Side chains at the interface of a minibinder and XerD

The starting design is a 94-residue minibinder that lays its second and third helices and its N-terminal loop against the core-binding domain of the tyrosine recombinase XerD from Proteus mirabilis.

Target sequence: EDNDVIIEQFLDSIWLEQGLSANTLSAYRLDLQALSQWLVTQKLNWLSVTTLDLHAFLATRLDEGYKATSAARLLSTLRRFFQYLY

Starting binder sequence: NNPNDFLLLSKEQIEALRQAGEAAIDRVENSDGPLTKKEYEAIKAGLFSGMIAALLAKINEGPFDYEKDEEVLKALEKYIKAFRKLKARYARSQ

The two are predicted to dock like this:
Amino acid sequence: EDNDVIIEQFLDSIWLEQGLSANTLSAYRLDLQALSQWLVTQKLNWLSVTTLDLHAFLATRLDEGYKATSAARLLSTLRRFFQYLY
Amino acid sequence: NNPNDFLLLSKEQIEALRQAGEAAIDRVENSDGPLTKKEYEAIKAGLFSGMIAALLAKINEGPFDYEKDEEVLKALEKYIKAFRKLKARYARSQ
Repeated sequence: EDNDVIIEQFLDSIWLEQGLSANTLSAYRLDLQALSQWLVTQKLNWLSVTTLDLHAFLATRLDEGYKATSAARLLSTLRRFFQYLY
Repeated sequence: NNPNDFLLLSKEQIEALRQAGEAAIDRVENSDGPLTKKEYEAIKAGLFSGMIAALLAKINEGPFDYEKDEEVLKALEKYIKAFRKLKARYARSQ
């Protein structure tokens, strides 16, 4: 809900600044939405999430068959996203 | 608890994560026997520490094409392969 607004604000900002393709933005959106939903299930938010929490999320994605390129994309997305927030 | 703390690690912190990852690889590759849940989770955390270290070290160097950087992808595949071995061993321990 509030997380969706913040995610879209971030995507708009990098779309304007960097000219990213629709496919790239869609992938970033999906990564952030999945993490956002997972944070809700853990009773966490963007301000309370820790490195250990992100390790747990990544482990969940790998249990689902996440590949190395997807893991790299996720962490790159998260770095850009948190830099945007702060 | 600044959300950026996990993304703005010092060179020393990244090296510590890398060493934890290498130790976890060693435990997967060079030890045998049943695993408790606590042991499984500890080794899993180490493997992901190594994965995070490899990615952050590269991202901190500048622009990064995660689909084409073979060195980083090879490192990630090593950790993912070790994780799959770990999961199979833990399943047999149940």

In the binder's N-terminal loop, Phe6 rests on target Thr51 and Leu54, and Leu7 on target Arg79 and Phe82. Helix 2 spreads Phe48, Met51, Ile52 and Leu55 over a largely nonpolar target surface that includes His55, Ala59, Leu62 and Leu75. Helix 3 covers target Ala68, and its Lys87 forms a salt bridge with target Asp63.

All structures and binding outcomes here are computed, with no experiment behind them. Each round compares a variant with the best design so far, called the parent.

What happens when the binder's loop trades an aromatic ring for proline, in Phe6Pro?

Prediction: The mutation is expected to strengthen binding. Pro6 keeps the contact with target Leu54, adds target Val49, Thr50 and Phe82, and makes a backbone hydrogen bond to target Thr51. Target Arg79 gains a salt bridge with binder Asp5 and loses its hydrogen bond with binder Asn60. Proline restricts the backbone, which may hold the loop in a shape that fits. This variant becomes the parent.

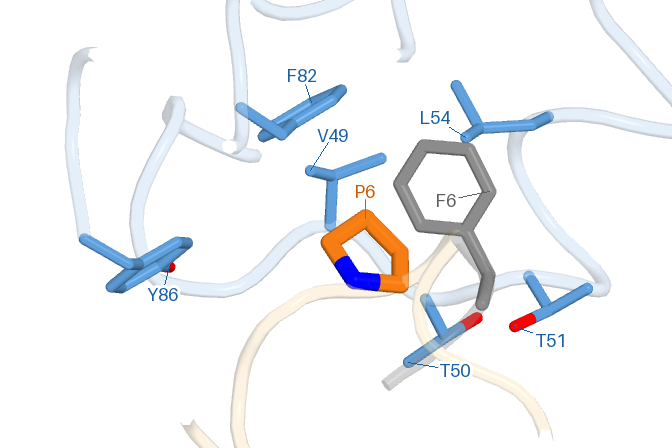
Phe6Pro, with the old side chain in gray, the new one in orange, and target residues including Thr51, Leu54 and Phe82 in blue. In every panel, a dashed line is a polar contact in that particular model; the description keeps to bonds found in a majority of the models.

What does a positive charge do at the next loop position, in Leu7Arg?

Prediction: Modelled binding is far weaker, and Leu7 stays. The leucine lies against target Leu54, Leu78 and Arg79. The variant cannot be placed reliably, so its contacts are unknown, but a positive charge would plausibly be unwelcome among leucines and beside another arginine.

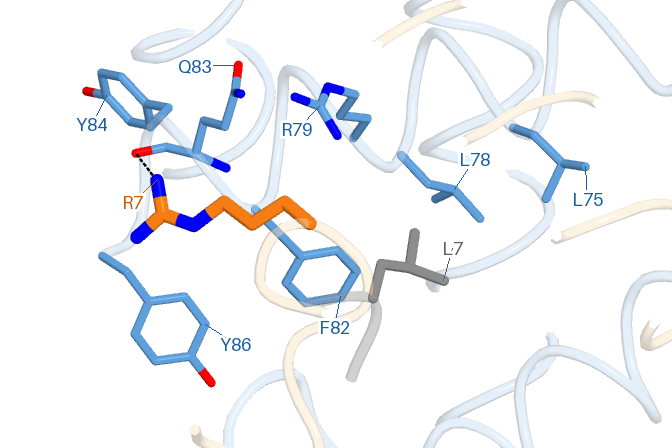
Leu7Arg, shown with target Leu78, Arg79 and Phe82.

How does Pro6Thr + Ile59Asp fare, changing the loop and helix 2 together?

Prediction: The pair is predicted to weaken binding greatly and is dropped. No dependable arrangement of the complex emerges. Threonine gives up proline's rigidity, while aspartate puts a short, charged group where Ile59 meets target Ser76 and Arg79. Either mutation could be responsible.

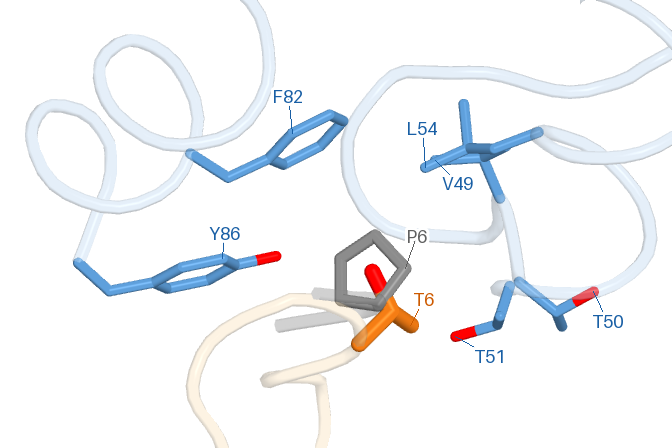
Pro6Thr, shown with target Val49, Thr51, Leu54 and Phe82.

What about a polar but uncharged loop residue, as in Leu7Asn?

Prediction: Binding is expected to weaken. Asn7 hydrogen-bonds to target Arg79 but leaves target Leu54 and Leu78, and binder Asp5 loses its salt bridge. Together with the arginine result, this suggests that position 7 needs a nonpolar side chain. The parent keeps leucine.

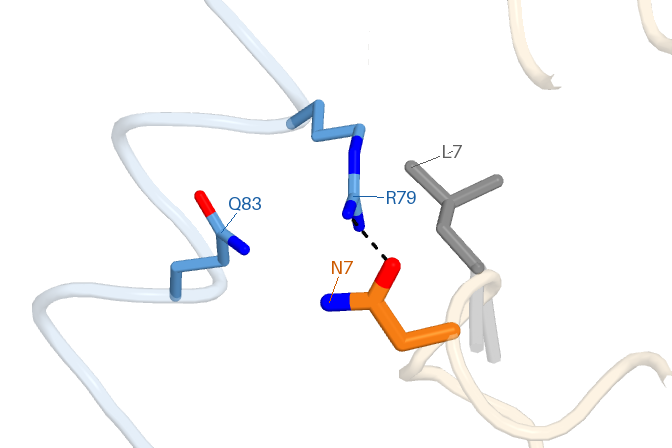
Leu7Asn near target Arg79 and Gln83, with the parent overlaid on the new pose.

Does Asn2Ile, near the tip of the binder's loop, make a difference?

Prediction: Computed binding is about the same. Asn2 touches target Tyr86, whereas Ile2 finds no lasting partner. Contacts elsewhere come and go, perhaps offsetting one another, and the mutation is not kept.

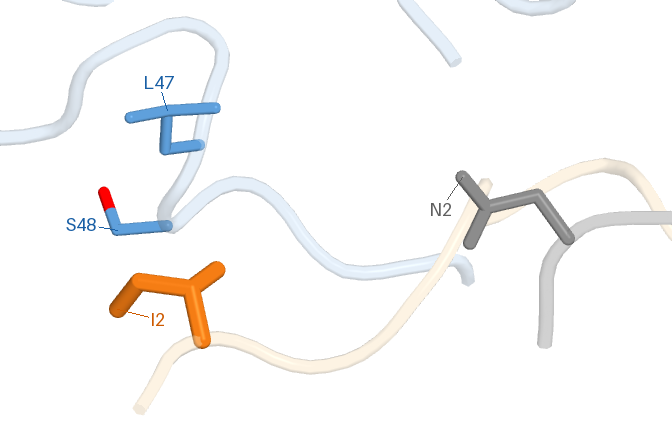
Asn2Ile near target Leu47 and Ser48, with the parent overlaid on the new pose.

What does an added hydroxyl on helix 3 do, in Phe83Tyr?

Prediction: It is predicted to strengthen binding by a wide margin. The ring still lies on target Leu62 and Asp63, and now hydrogen-bonds to that aspartate. Tyrosine seems to suit a spot where nonpolar surface borders a charge, adding a polar bond without sacrificing packing. Other contacts also appear, including binder Leu56 with target Arg79. Tyr83 is carried forward.

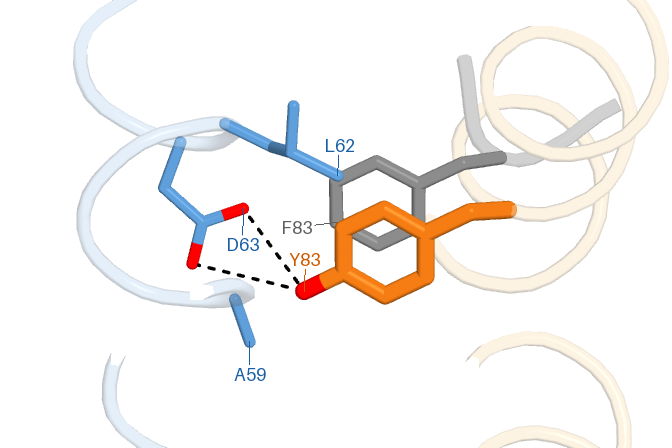
Phe83Tyr beside target Ala59, Leu62 and Asp63.

How does helix 2 respond to Lys44Trp + Phe48His?

Prediction: A large loss of binding is expected, so the parent stands. Lys44 only grazes target Ala59, while Trp44 rests on target Ala56 and Ala59. His48 retains phenylalanine's target partners, His55, Leu58, Ala59 and Leu62. The contacts alone do not explain the loss. Burying the more polar histidine may be costly, although tryptophan could share the blame.

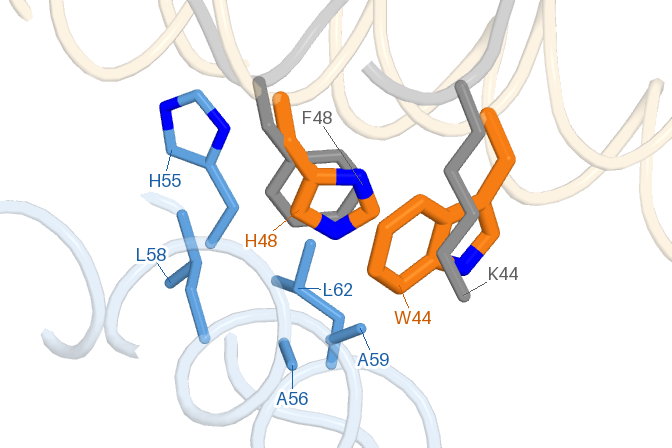
Lys44Trp + Phe48His against target His55, Ala56, Leu58, Ala59 and Leu62.

And if the same stretch receives leucines, in Ala45Leu + Phe48Leu?

Prediction: Together they strengthen modelled binding. Leu45 settles against target His55, which alanine hardly reaches. Leu48 gives up target Leu62 but keeps target His55, Leu58 and Ala59. Nearby, binder Ser49 gains a hydrogen bond to target His55, and binder Met51 reaches target Leu58. The helix may seat more snugly, though neither mutation can take sole credit. Both enter the parent.

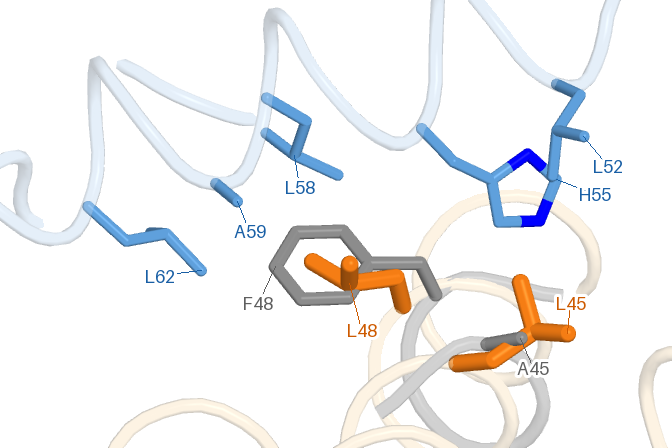
Ala45Leu + Phe48Leu around target His55, Leu58 and Ala59.

What if one of those leucines turns polar, in Leu45Gln?

Prediction: Little change in binding is expected. Gln45 keeps the contact with target His55 and adds target Leu52, while binder Leu56 loses target Arg79. Position 45 apparently accepts an amide about as readily as a hydrocarbon. Leu45 remains.

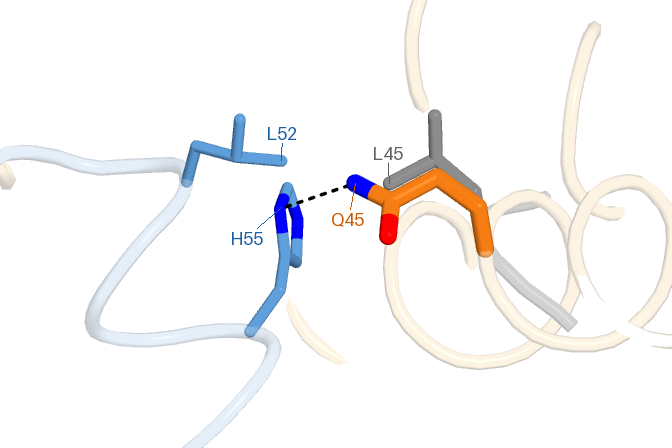
Leu45Gln beside target Leu52 and His55.

What follows from Leu17Met + Leu55Val, in helices 1 and 2?

Prediction: The pair is predicted to strengthen binding, and both mutations are kept. Met17 brushes target His55, where Leu17 has no persistent contact. Val55 stays on target Leu75 but releases target Ala72. Meanwhile, binder Ile52, Phe64 and Leu76 gain target Leu58, Ser76 and Ala71, respectively. A smaller residue at 55 may let its neighbours approach, but methionine's share cannot be separated out.

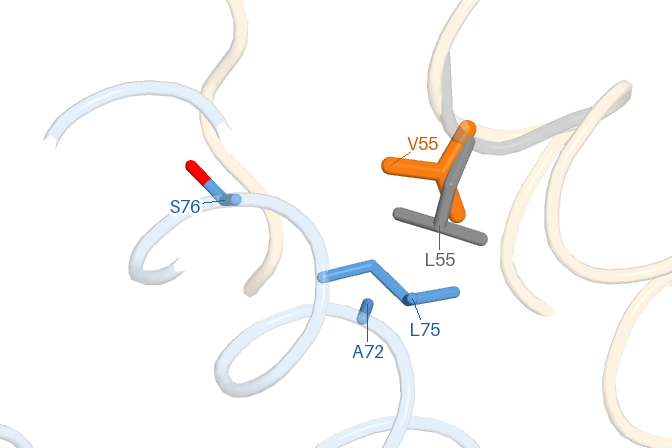
Leu55Val facing target Ala72, Leu75 and Ser76.

Where does Ser49Tyr + Glu77Val, in helices 2 and 3, leave the design?

Prediction: Computed binding weakens, and the parent is retained. Tyr49 leans on target His55 without serine's hydrogen bond, and Val77 scarcely reaches target Ala68, which glutamate contacts. Binder Tyr83 also loses a hydrogen bond that the parent makes to the backbone of target Ala59. Lost polar bonds and looser packing could both contribute.

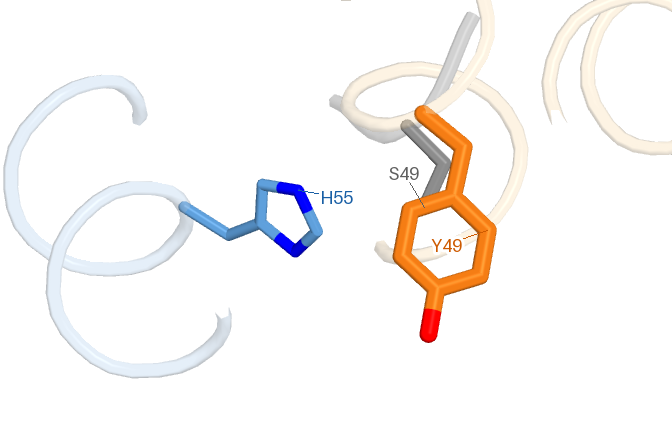
Ser49Tyr next to target His55.

Does a negative charge at the binder's first residue, Asn1Glu, matter?

Prediction: Binding is expected to stay level. Neither side chain holds a contact with the target, so the charge probably faces solvent. Asn1 stays.

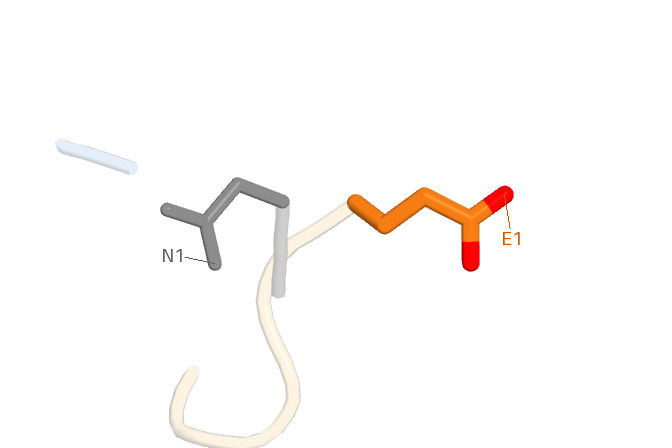
Asn1Glu, with no target residue close enough to draw.

How do the longer side chains of Leu48Arg + Ile80Met fare on helices 2 and 3?

Prediction: They sharply weaken predicted binding and are set aside. Met80 keeps isoleucine's target partners, Leu62, Lys67 and Ala68. Arg48 keeps leucine's, adds target Leu62 and hydrogen-bonds to the backbone of target His55. Yet binder Ser49 loses its bond to that histidine, and binder Tyr83 its bond to target Ala59. A long, charged residue may disrupt this mostly nonpolar patch, though arginine is not tested alone.

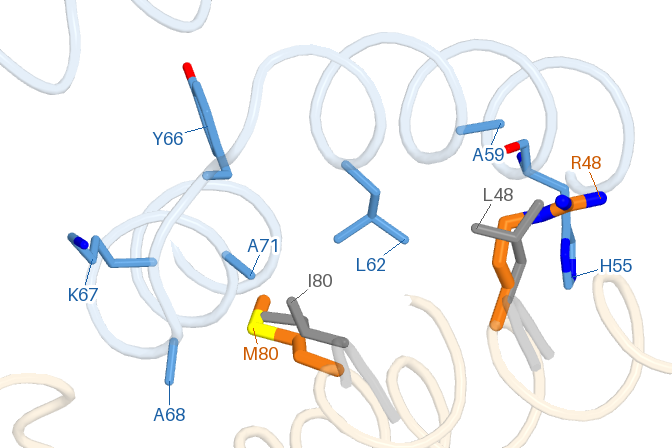
Leu48Arg + Ile80Met with target His55, Ala59, Leu62, Lys67 and Ala68.

What does the largest side chain do in the loop, in Pro6Trp?

Prediction: Weaker binding is expected. Trp6 reaches target Leu75 and Leu78 but gives up target Val49, Thr50 and Phe82, along with the backbone hydrogen bond to target Thr51. Binder Asp5 loses its salt bridge too. Loop shape seems to count for more than bulk here, and Pro6 remains.

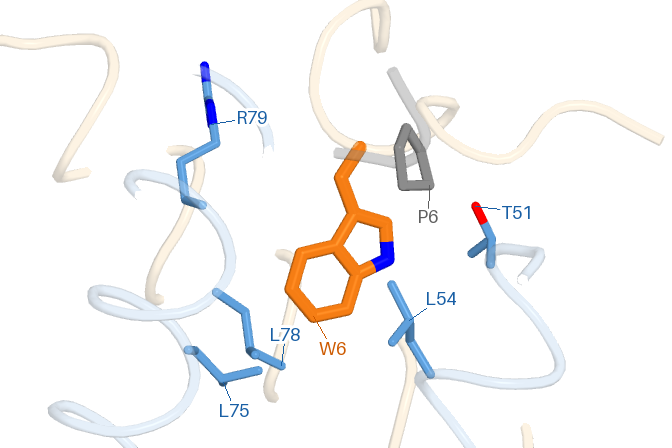
Pro6Trp near target Thr51, Leu54, Leu75 and Leu78, with the parent overlaid on the new pose.

What comes of exchanging positive residues on helix 3, in Lys78Arg?

Prediction: Modelled binding is essentially unchanged. The charge is preserved, and neither residue engages the target consistently. The parent keeps lysine.

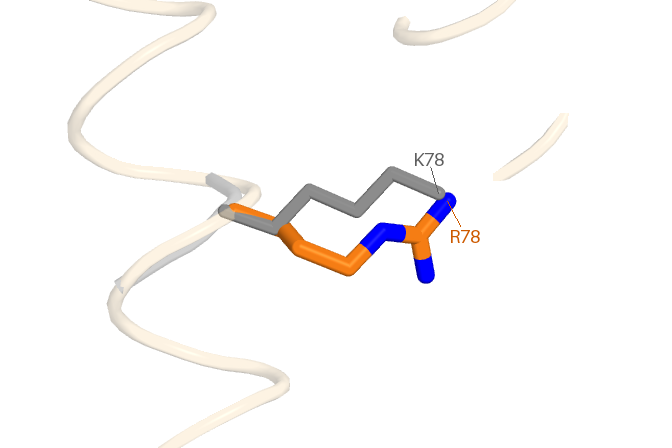
Lys78Arg, with no target residue near enough to appear.

And what of Leu73Ser, a small polar residue on the same helix?

Prediction: The variant is expected to bind about as well as the parent. Leu73 covers target Ala68 and Thr69, while serine only skims the alanine, and binder Phe64 loses target Ser76. These losses have no evident cost, which the contacts leave unexplained. The mutation is not adopted.

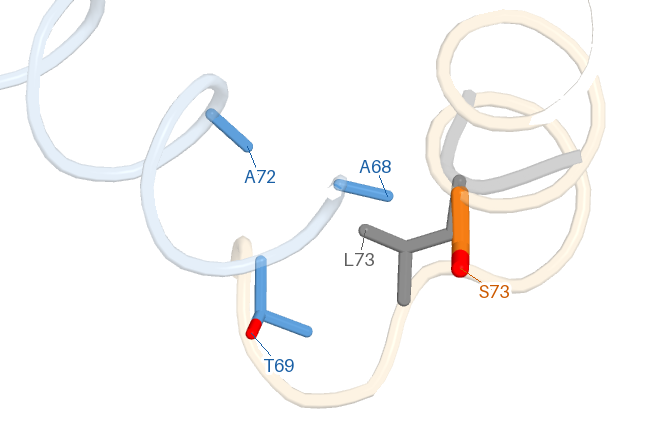
Leu73Ser near target Ala68, Thr69 and Ala72.

What is the effect of Leu48Gln + Glu77Trp, across helices 2 and 3?

Prediction: The combination is predicted to weaken binding and is dropped. Gln48 hydrogen-bonds to the backbone of target His55 but loses target Ala59. Trp77, despite its size, makes less contact with target Ala68 than glutamate does. Polarity at 48 is again a suspect, but so is the removal of Glu77.

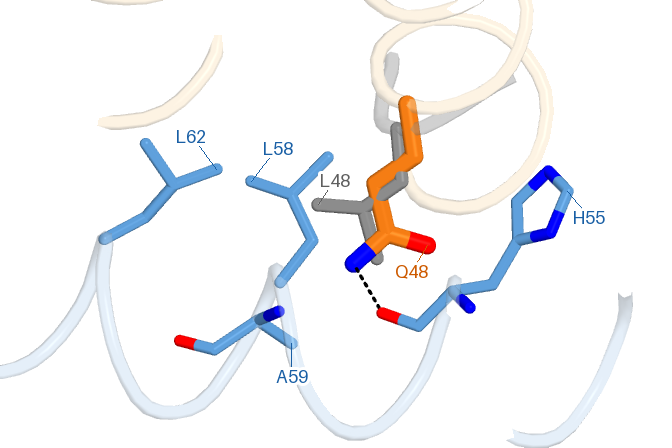
Leu48Gln against target His55, Leu58, Ala59 and Leu62.

What happens when a ring replaces a charge on helix 3, in Arg84Tyr?

Prediction: Computed binding holds steady. Arg84 hydrogen-bonds to the backbone of target Tyr66, and Tyr84 to that of target Leu62 instead. The trade appears even, and Arg84 stays.

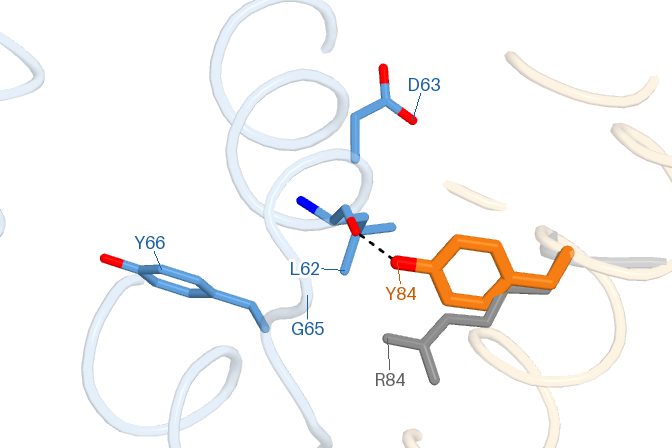
Arg84Tyr near target Leu62, Asp63 and Tyr66.

How does Asn1Trp + Val55Ile, at the N-terminus and in helix 2, compare?

Prediction: Binding is predicted to weaken, so neither mutation is kept. Position 1 still has no stable target partner. Ile55 regains target Ala72, but binder Phe64 and Leu76 lose target Ser76 and Ala71. This echoes the pattern with leucine at 55 and suggests that extra bulk props the surfaces apart, although an effect of Trp1 cannot be excluded.

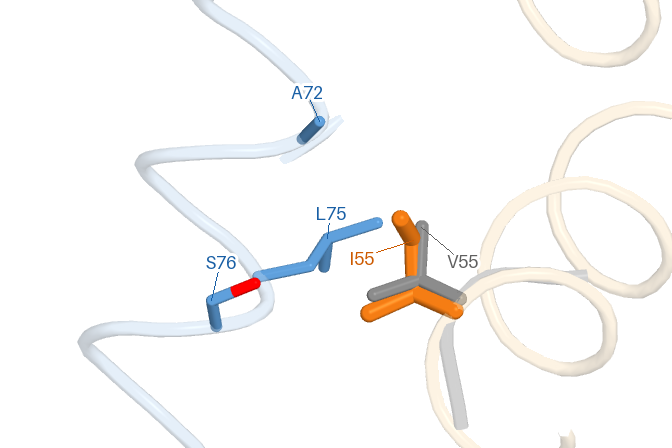
Val55Ile facing target Ala72, Leu75 and Ser76.

The best design of the series carries Phe6Pro + Leu17Met + Ala45Leu + Phe48Leu + Leu55Val + Phe83Tyr. It is predicted to bind far more strongly than the start, and its interface is modelled with confidence.

Its sequence: NNPNDPLLLSKEQIEAMRQAGEAAIDRVENSDGPLTKKEYEAIKLGLLSGMIAAVLAKINEGPFDYEKDEEVLKALEKYIKAYRKLKARYARSQ

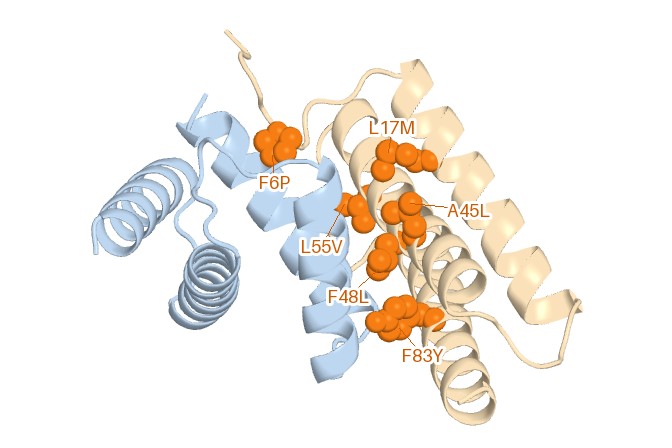
The whole final complex, with the target in pale blue, the binder in pale orange, and side chains that differ from the start as orange spheres.

What, then, does this target want from a binder? In the N-terminal loop, the predictions favor proline at 6, with its backbone bond to target Thr51, and leucine at 7 against target Leu54 and Leu78. In that arrangement binder Asp5 pairs with target Arg79.

Along helix 2, they favor moderately sized nonpolar side chains, with Leu48, Met51, Ile52 and Val55 covering the target around Leu58, Leu62 and Leu75, and a small hydrogen-bonding serine at 49 beside target His55. The evidence at 48, 49 and 55 comes from paired mutations and is less certain. On helix 3, Leu76 and Ile80 cover target Ala68, and the clearest preference is for tyrosine at 83, which joins Lys87 in engaging target Asp63. Binder positions 1, 2, 45, 73, 78 and 84 each tolerate the substitution tested alone.

The predictions argue against large aromatic rings at 6 and polar or charged residues at 7 and, more tentatively, against polarity at 48, aspartate at 59, extra bulk at 49 or 55, and replacing Glu77. They favor a new hydrogen bond when it leaves the surrounding packing and polar bonds intact.